# Designing a minibinder for a Micrococcales thioesterase family protein

The target is a putative thioesterase family domain protein from Micrococcales.

Target sequence: MDRFPEACVERTVEWVDTDASGHQHNSAILRWVEAAEAELFRSLELPDYFPSAPRVQQVINYQAKLWFGQRITATVRIQALGRTSLTMAFQVTSDAGEVAAHGTVTTVHVPNGSTTARPWPEHFVKAVQGS

Starting binder sequence: GDYDFRIEIFFLFDDDGNAYVLFIVRVDGKTYEAYAPLVAANGDDYDVDYVDFDFDGSSTVTLEASYDGDNNPAVTVSADFQ

The two are predicted to dock like this:
Amino acid sequence: MDRFPEACVERTVEWVDTDASGHQHNSAILRWVEAAEAELFRSLELPDYFPSAPRVQQVINYQAKLWFGQRITATVRIQALGRTSLTMAFQVTSDAGEVAAHGTVTTVHVPNGSTTARPWPEHFVKAVQGS
Amino acid sequence: GDYDFRIEIFFLFDDDGNAYVLFIVRVDGKTYEAYAPLVAANGDDYDVDYVDFDFDGSSTVTLEASYDGDNNPAVTVSADFQ
């Protein structure tokens, strides 16, 4: 069975990640997800991904609060690879196993100098599909 | 938990190249939509005005989105549920 790549990062909820109530800003979740996404494409050795893959959709389901000092894991996994698009699933969990947020990010391949989506290059496809 | 809402964010361009963001927020079984233009600022960077949703007079979700010329959209999300 083929399995798409994934990556994770671990973080502690810092004071800068919270508001006056002591729970996380909802934007902290997005920053942690982006860090995991960066780790994913670094591990796949695809440095040209970010400048050539603008986001076209983000879906975030917020399910639980995170509090100052909690440990979290942000995980990003490639969910689907289309001819010109990529969908990744993400999840942010606390060290107690509770899901604080989950969702998807969809990007399209728009290489430098292009105004339209283009097929992913073959080396990208091979890296994502695990060859 | 006591934190249960969903946000969808679409980055859109019209035929003239104007940029917009569509926010769709779902909370308590209700869906709210807002369109906001991304206003060009200092070259290729785009910003959107601050957008508030007021769901029941006591709960709000505040969204702000921008899109820089390096294909790095930024979205700030604040939520205050009573």
């Amino acid at each position: 069975m083929d399995r798409f790549p994934e990556a994770c990062v671990e973080r502690t909820v810092e004071w800068v990640d919270t508001d006056a109530s002591g729970h996380q800003h909802n934007s902290a979740i997005l920053r942690w997800v982006e860090a995991a996404e960066a780790e994913l494409f670094r591990s796949l050795e695809l440095p040209d991904y970010f400048p050539s893959a603008p986001r076209v959709q983000q879906v975030i389901n917020y399910q639980a609060k995170l509090w100052f000092g909690q440990r979290i894991t942000a995980t990003v996994r490639i969910q689907a690879l289309g001819r010109t698009s990529l969908t990744m699933a993400f999840q942010v969990t606390s060290d107690a196993g509770e899901v604080a947020a989950h969702g998807t990010v969809t990007t399209v391949h728009v290489p430098n100098g292009s105004t339209t989506a283009r097929p992913w290059p073959e080396h990208f496809v091979k890296a994502v599909q695990g060859s | 938990g006591d934190y249960d809402f969903r946000i969808e964010i679409f980055f859109l361009f019209d035929d003239d190249g104007n940029a917009y963001v569509l926010f769709i927020v779902r909370v308590d079984g209700k869906t709210y939509e807002a369109y906001a233009p991304l206003v060009a600022a200092n070259g290729d960077d785009y910003d959107v005005d601050y957008v508030d949703f007021d769901f029941d007079g006591s709960s709000t979700v505040t969204l702000e989105a921008s899109y820089d010329g390096d294909n790095n959209p930024a979205v700030t999300v604040s939520a205050d549920f009573q």

All structures and outcomes here are computed predictions, and none has been checked by experiment.

## The binder's N-terminal region and its strand partners

Q: What does Y to I at position 3, in the binder's opening loop, do?

A: Each mutant is compared with the baseline, the best design so far. For now that is the starting binder, which has no reliable placement on the target, so Y3 has no known contacts. The mutant ranks about the same. It is also unplaced, and the swap is dropped.

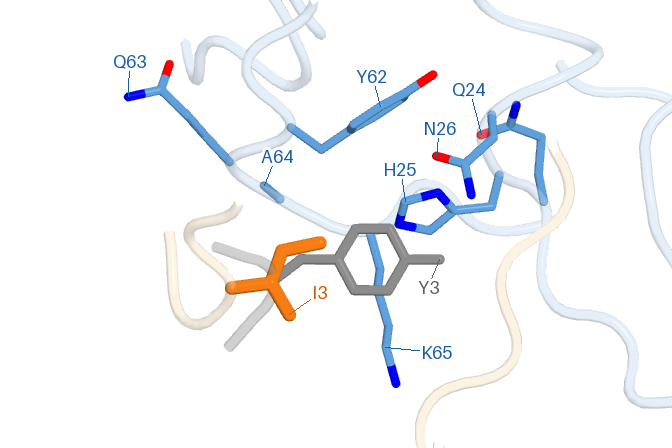
Y to I at position 3 near target Y62, Q63 and K65, with the old side chain gray, the new one orange and target residues blue. Throughout, dashed lines are the polar contacts of just the one model drawn; the description keeps to bonds found in a majority of the models.

Q: What about I to Y at position 7, in strand 1, with Y to L at position 67, in strand 5?

A: Neither original residue has an assignable partner. The pair ranks worse. Docking stays uncertain, so contacts cannot say which swap is responsible.

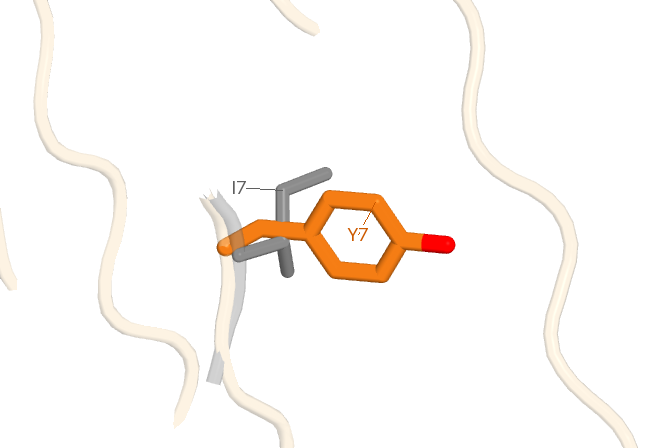
I to Y at position 7, with the old binder overlaid on the new pose and no target residue near enough to draw.

Q: How does the binder take I to K at position 9?

A: What I9 touches from strand 1 is unknown, and the mutant ranks worse. There is still no dependable complex, though a charge may be unwelcome at this hydrophobic position.

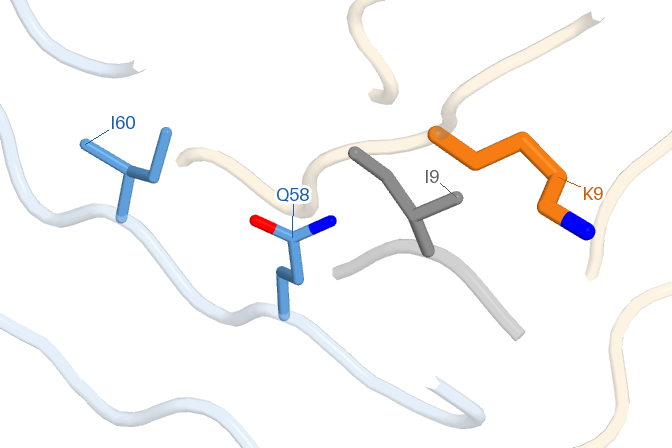
I to K at position 9, with target Q58 and I60.

Q: And R to F at position 6 together with I to N at position 9?

A: Both strand 1 residues lack defined contacts. Again the result ranks worse, and the binder remains unplaced. Losing a hydrophobic residue at 9 is a plausible common cause, but F6 could also contribute.

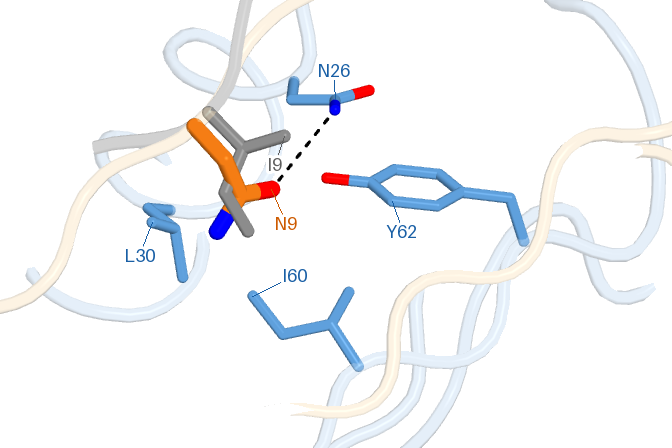
I to N at position 9, with the old binder overlaid on the new pose, near target N26, L30, I60 and Y62.

Q: Does Y to T at position 3 matter?

A: Y3 still has no known partner, and the ranking hardly moves. Like isoleucine, the small polar threonine leaves the docking unresolved.

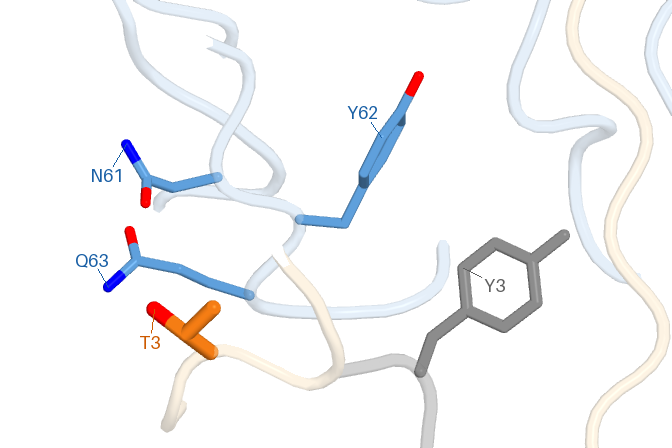
Y to T at position 3, with the old binder overlaid on the new pose, near target N61, Y62 and Q63.

Q: What comes of F to Y at position 5, in strand 1, and V to T at position 75, in strand 6?

A: Neither old side chain can be located against the target. This mutant ranks level with the baseline. Each swap introduces a hydroxyl with little change in shape, and no trustworthy pose emerges.

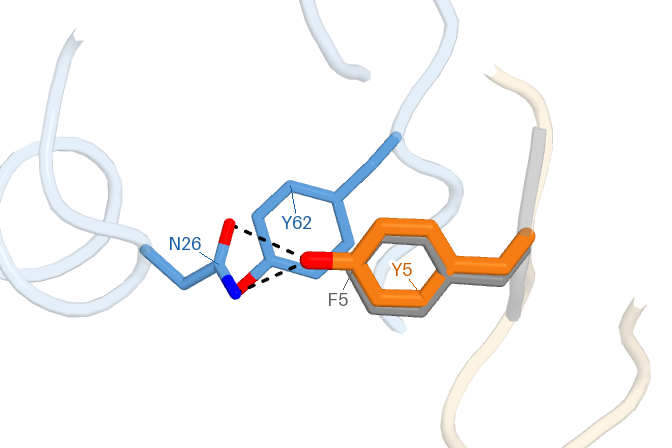
F to Y at position 5, with target N26 and Y62.

Q: What happens with I to L at both positions 7 and 9?

A: With the isoleucines' contacts still undefined, the double swap ranks about the same. It settles no pose, but it does fit the idea that staying aliphatic here is tolerated.

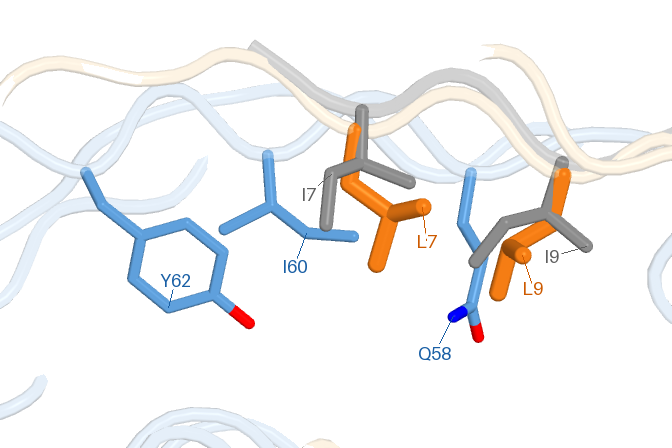
I to L at positions 7 and 9, with target Q58, I60 and Y62.

## Strand 6 and position 10

Q: How does V to K at position 75 fare?

A: V75 has no established partner, and the ranking is essentially unchanged. The lysine makes no lasting contact with the target, which may be why its charge matters little. The starting binder remains the baseline.

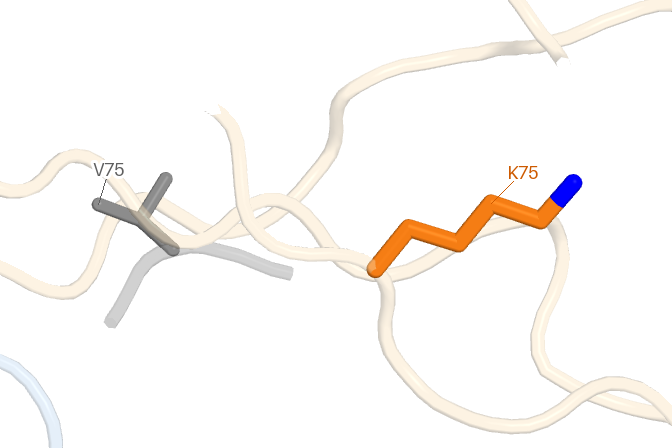
V to K at position 75, with the old binder overlaid on the new pose and no target residue within drawing range.

Q: What about F to N at position 10, in strand 1, with S to F at position 78, in strand 6?

A: Neither F10 nor S78 has a known contact. The mutant ranks better, and both swaps enter the baseline. The binder now has a credible pose, in which N10 hydrogen bonds to target Q57 while F78 finds no consistent partner. An amide meeting an amide is an attractive explanation, although the two swaps are not tested separately.

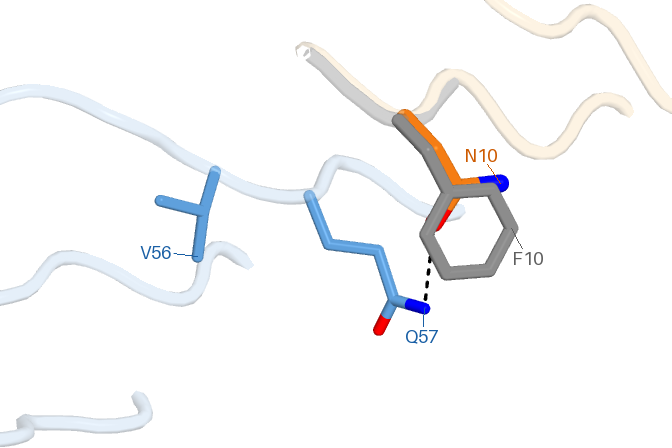
F to N at position 10, with target V56 and Q57.

Q: What does T to D at position 76 do?

A: T76, in strand 6, only grazes target S27. The mutant ranks about the same and is not kept. D76 rests more fully against S27, and binder F11 gains contact with target R55, but binder V77 loses its backbone hydrogen bond to S27. These changes may cancel out.

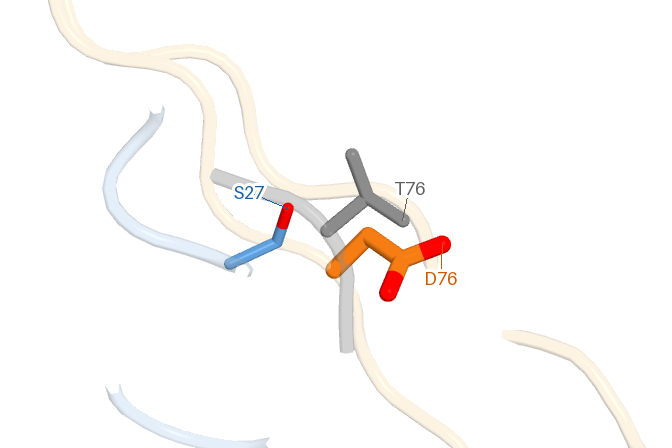
T to D at position 76, with target S27.

Q: And N to H at position 72?

A: N72, also in strand 6, just brushes target F50. With histidine the design ranks better and becomes the baseline. H72 lies against F50 and hydrogen bonds to its backbone. The imidazole ring probably suits this loop because it offers both a flat face and polar nitrogens.

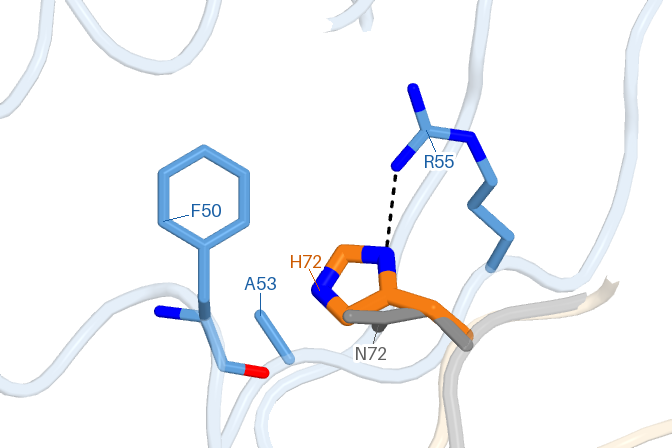
N to H at position 72, with target F50, A53 and R55.

## Along the target's V56 to Y62 strand

Q: What does I to L at position 7 do by itself?

A: Binder I7 pairs backbone to backbone with target I60, and nestles against I60 and Y62. The swap ranks no differently, so I7 stays. Leucine preserves all these contacts, suggesting that either aliphatic shape fits.

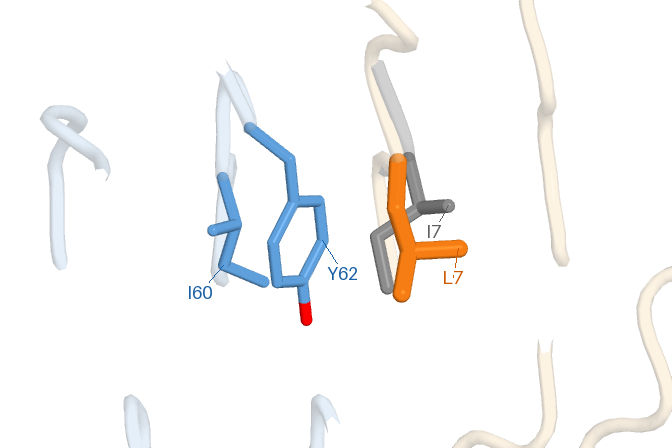
I to L at position 7, with target I60 and Y62.

Q: How about I to F at position 7?

A: Starting from those same contacts with I60 and Y62, this mutant ranks far worse. The binder can no longer be placed reliably. A rigid ring is probably too bulky for the space, which would also fit the earlier setback with tyrosine here, though that came with a second swap.

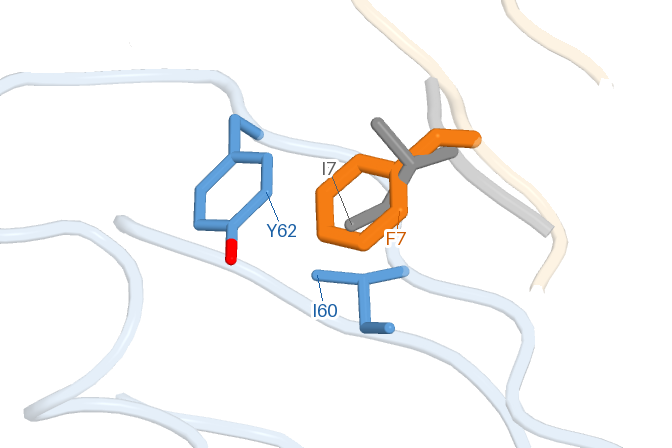
I to F at position 7, with target I60 and Y62.

Q: What follows from F to M at position 11?

A: F11, in strand 1, leans on target V56 and shares a backbone hydrogen bond with it. Methionine ranks worse. It keeps both interactions, while binder V77 loses its bond to target S27. That bond also vanished with D76 at no net cost, so the contacts explain little. Perhaps a flexible chain covers V56 less well than a broad ring.

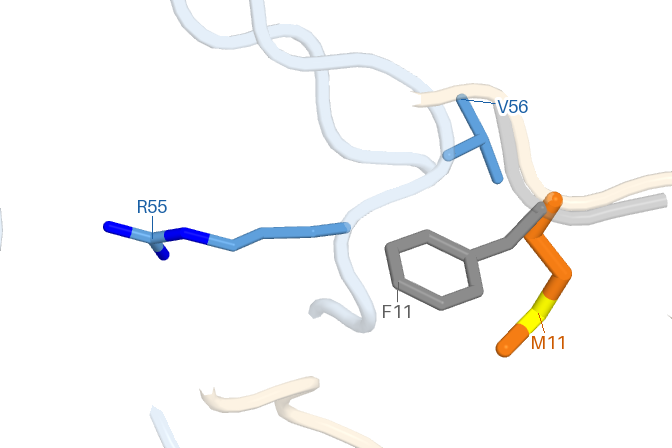
F to M at position 11, with target R55 and V56.

Q: What about F to Y at position 11 with A to M at position 74?

A: F11 has its contacts with target V56, while A74, in strand 6, has no regular partner. Together the swaps rank better, and both are carried forward. Y11 retains the V56 interactions, lies against target R55 and Q58, and hydrogen bonds to Q58. M74 only skims R55.

The surroundings shift too. Binder D68 forms a salt bridge with R55, P73 trades packing against R55 for a backbone hydrogen bond, and D70 meets target P51. Binder Y3 loses its hydrogen bond to target N26, and E8 its contact with V59. A ring with a polar tip seems well matched to V56 and Q58, but M74 may share the credit.

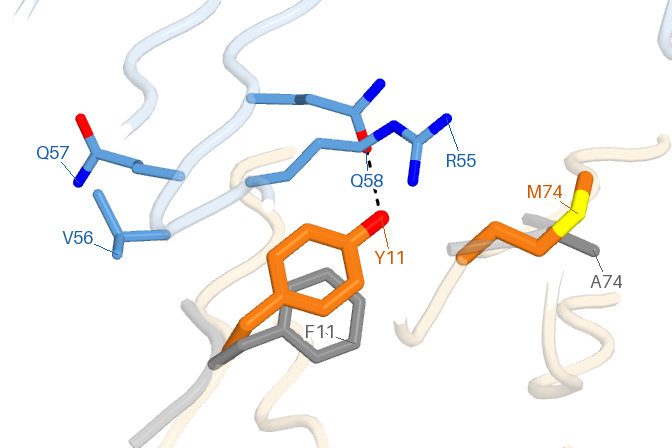
F to Y at position 11 and A to M at position 74, with target R55, V56, Q57 and Q58.

Q: How does E to H at position 8 turn out?

A: E8, in strand 1, lies alongside target Q57 and hydrogen bonds to it. The mutant ranks far worse. H8 touches target V59 instead, and although binder R6 gains a hydrogen bond to N61, the D68 salt bridge and P73 hydrogen bond to R55 both disappear. Glutamate's reach and carboxylate probably hold Q57 in a way histidine cannot, helping to seat the wider interface.

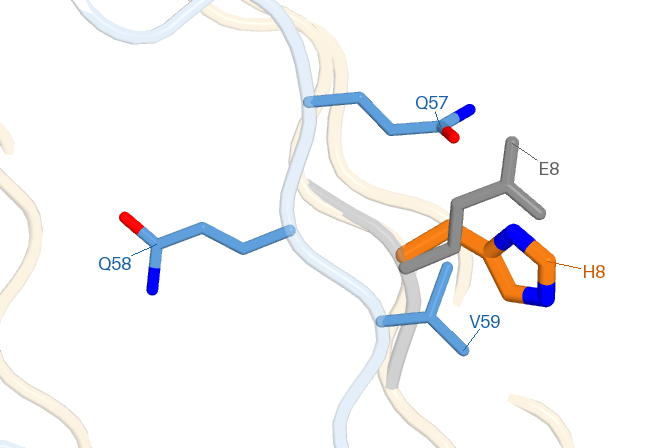
E to H at position 8, with target Q57, Q58 and V59.

## Around target R55 and the F50 loop

Q: What happens with N to M at position 10 and D to S at position 68?

A: N10 hydrogen bonds to target Q57, and D68, in strand 5, pairs with the charge of R55. This combination ranks worse. M10 merely rests against Q57, and S68 has no persistent contact. Binder I9 slips off Q58, and Y11 stops packing against R55 and Q58.

There are gains, with binder Y67 bonding to the R55 backbone, Y3 bonding to N26 and E8 touching V59. They apparently cannot replace the lost polar pairings, though the cost cannot be divided between the swaps.

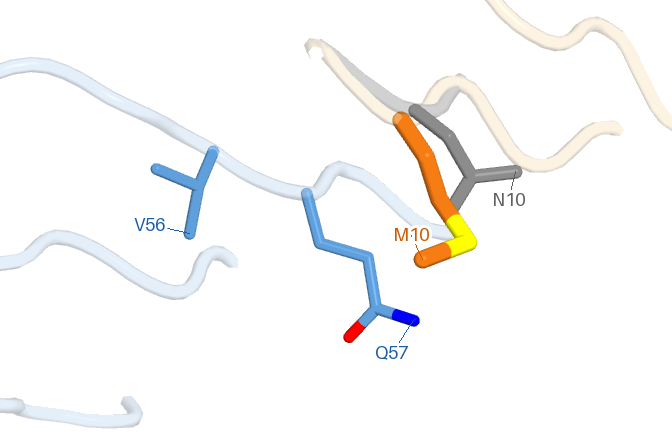
N to M at position 10, with target V56 and Q57.

Q: And Y to H at position 11 with F to L at position 78?

A: Y11 spans target R55, V56 and Q58, and F78 by now sits against target S27. The pair ranks far worse. H11 keeps only the V56 interactions, and L78 makes glancing contact with target H25 and N26.

The D68 salt bridge goes, as do D70's contact with target P51 and a hydrogen bond that binder H72 makes to the P51 backbone in the baseline. The Y3 bond to N26 and the E8 contact with V59 return. Histidine is probably too short to reach Q58 as tyrosine does, but losing the ring at 78 may also matter.

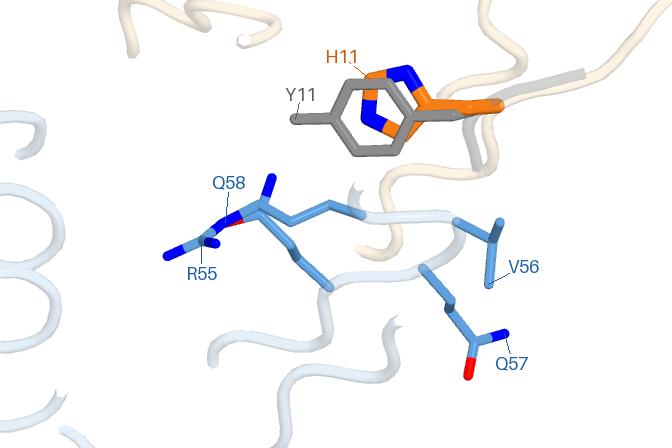
Y to H at position 11, with target R55, V56, Q57 and Q58.

Q: What does D to Y at position 70 do?

A: D70, in a binder loop, lies against target P51. Tyrosine ranks better, and the swap is kept. Y70 covers both P51 and F50. Aromatic rings stack well with proline and phenylalanine, so this nonpolar patch likely prefers a ring to a carboxylate.

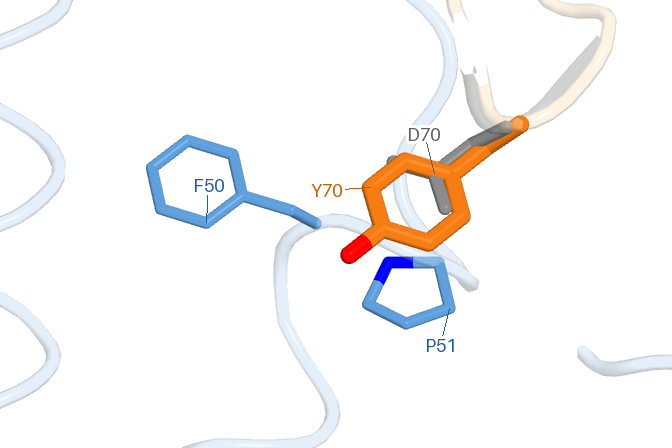
D to Y at position 70, with target F50 and P51.

## The whole interface

The mutant with Y70 is the best design overall. It ranks far better than the start and has a confidently predicted interface, carrying N10, Y11, Y70, H72, M74 and F78 as its swaps.

Final binder sequence: GDYDFRIEINYLFDDDGNAYVLFIVRVDGKTYEAYAPLVAANGDDYDVDYVDFDFDGSSTVTLEASYDGYNHPMVTVFADFQ

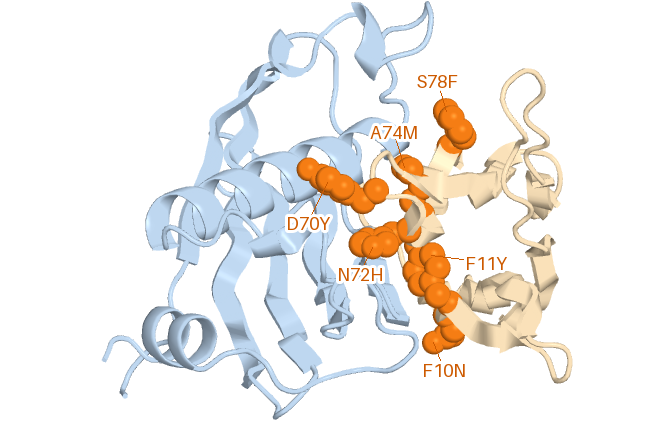
The final complex, with the target pale blue, the binder pale orange and side chains that differ from the start as orange spheres.

The predictions favor a binder that pairs its first strand with the target's. Binder F5, I7, I9 and Y11 make backbone hydrogen bonds to target Y62, I60, Q58 and V56 respectively, and Y3 extends the pairing to Q63. Position 7 is best given isoleucine or leucine, and position 9 probably needs to stay hydrophobic. Target Q57 appears to want hydrogen-bonding partners, supplied by E8 and N10, while tyrosine at 11 reaches both V56 and Q58.

Beside that strand, the favored designs offer target R55 an acid at binder position 68 and the backbone of P73. The target's F50 and P51 loop suits rings, with tyrosine at 70 and histidine at 72. On the other flank, binder V77, F78 and A79 meet target S27 and N26, where side-chain preferences are less clear. Binder D80 sits near the like charge of target D19, a possible liability that remains untested.

The predictions argue against an aromatic ring at 7, histidine at 8, lysine at 9 and methionine at 11. With less certainty, because the swaps came in pairs, they also discourage shortening Y11 or removing the polar partners of target Q57 and R55.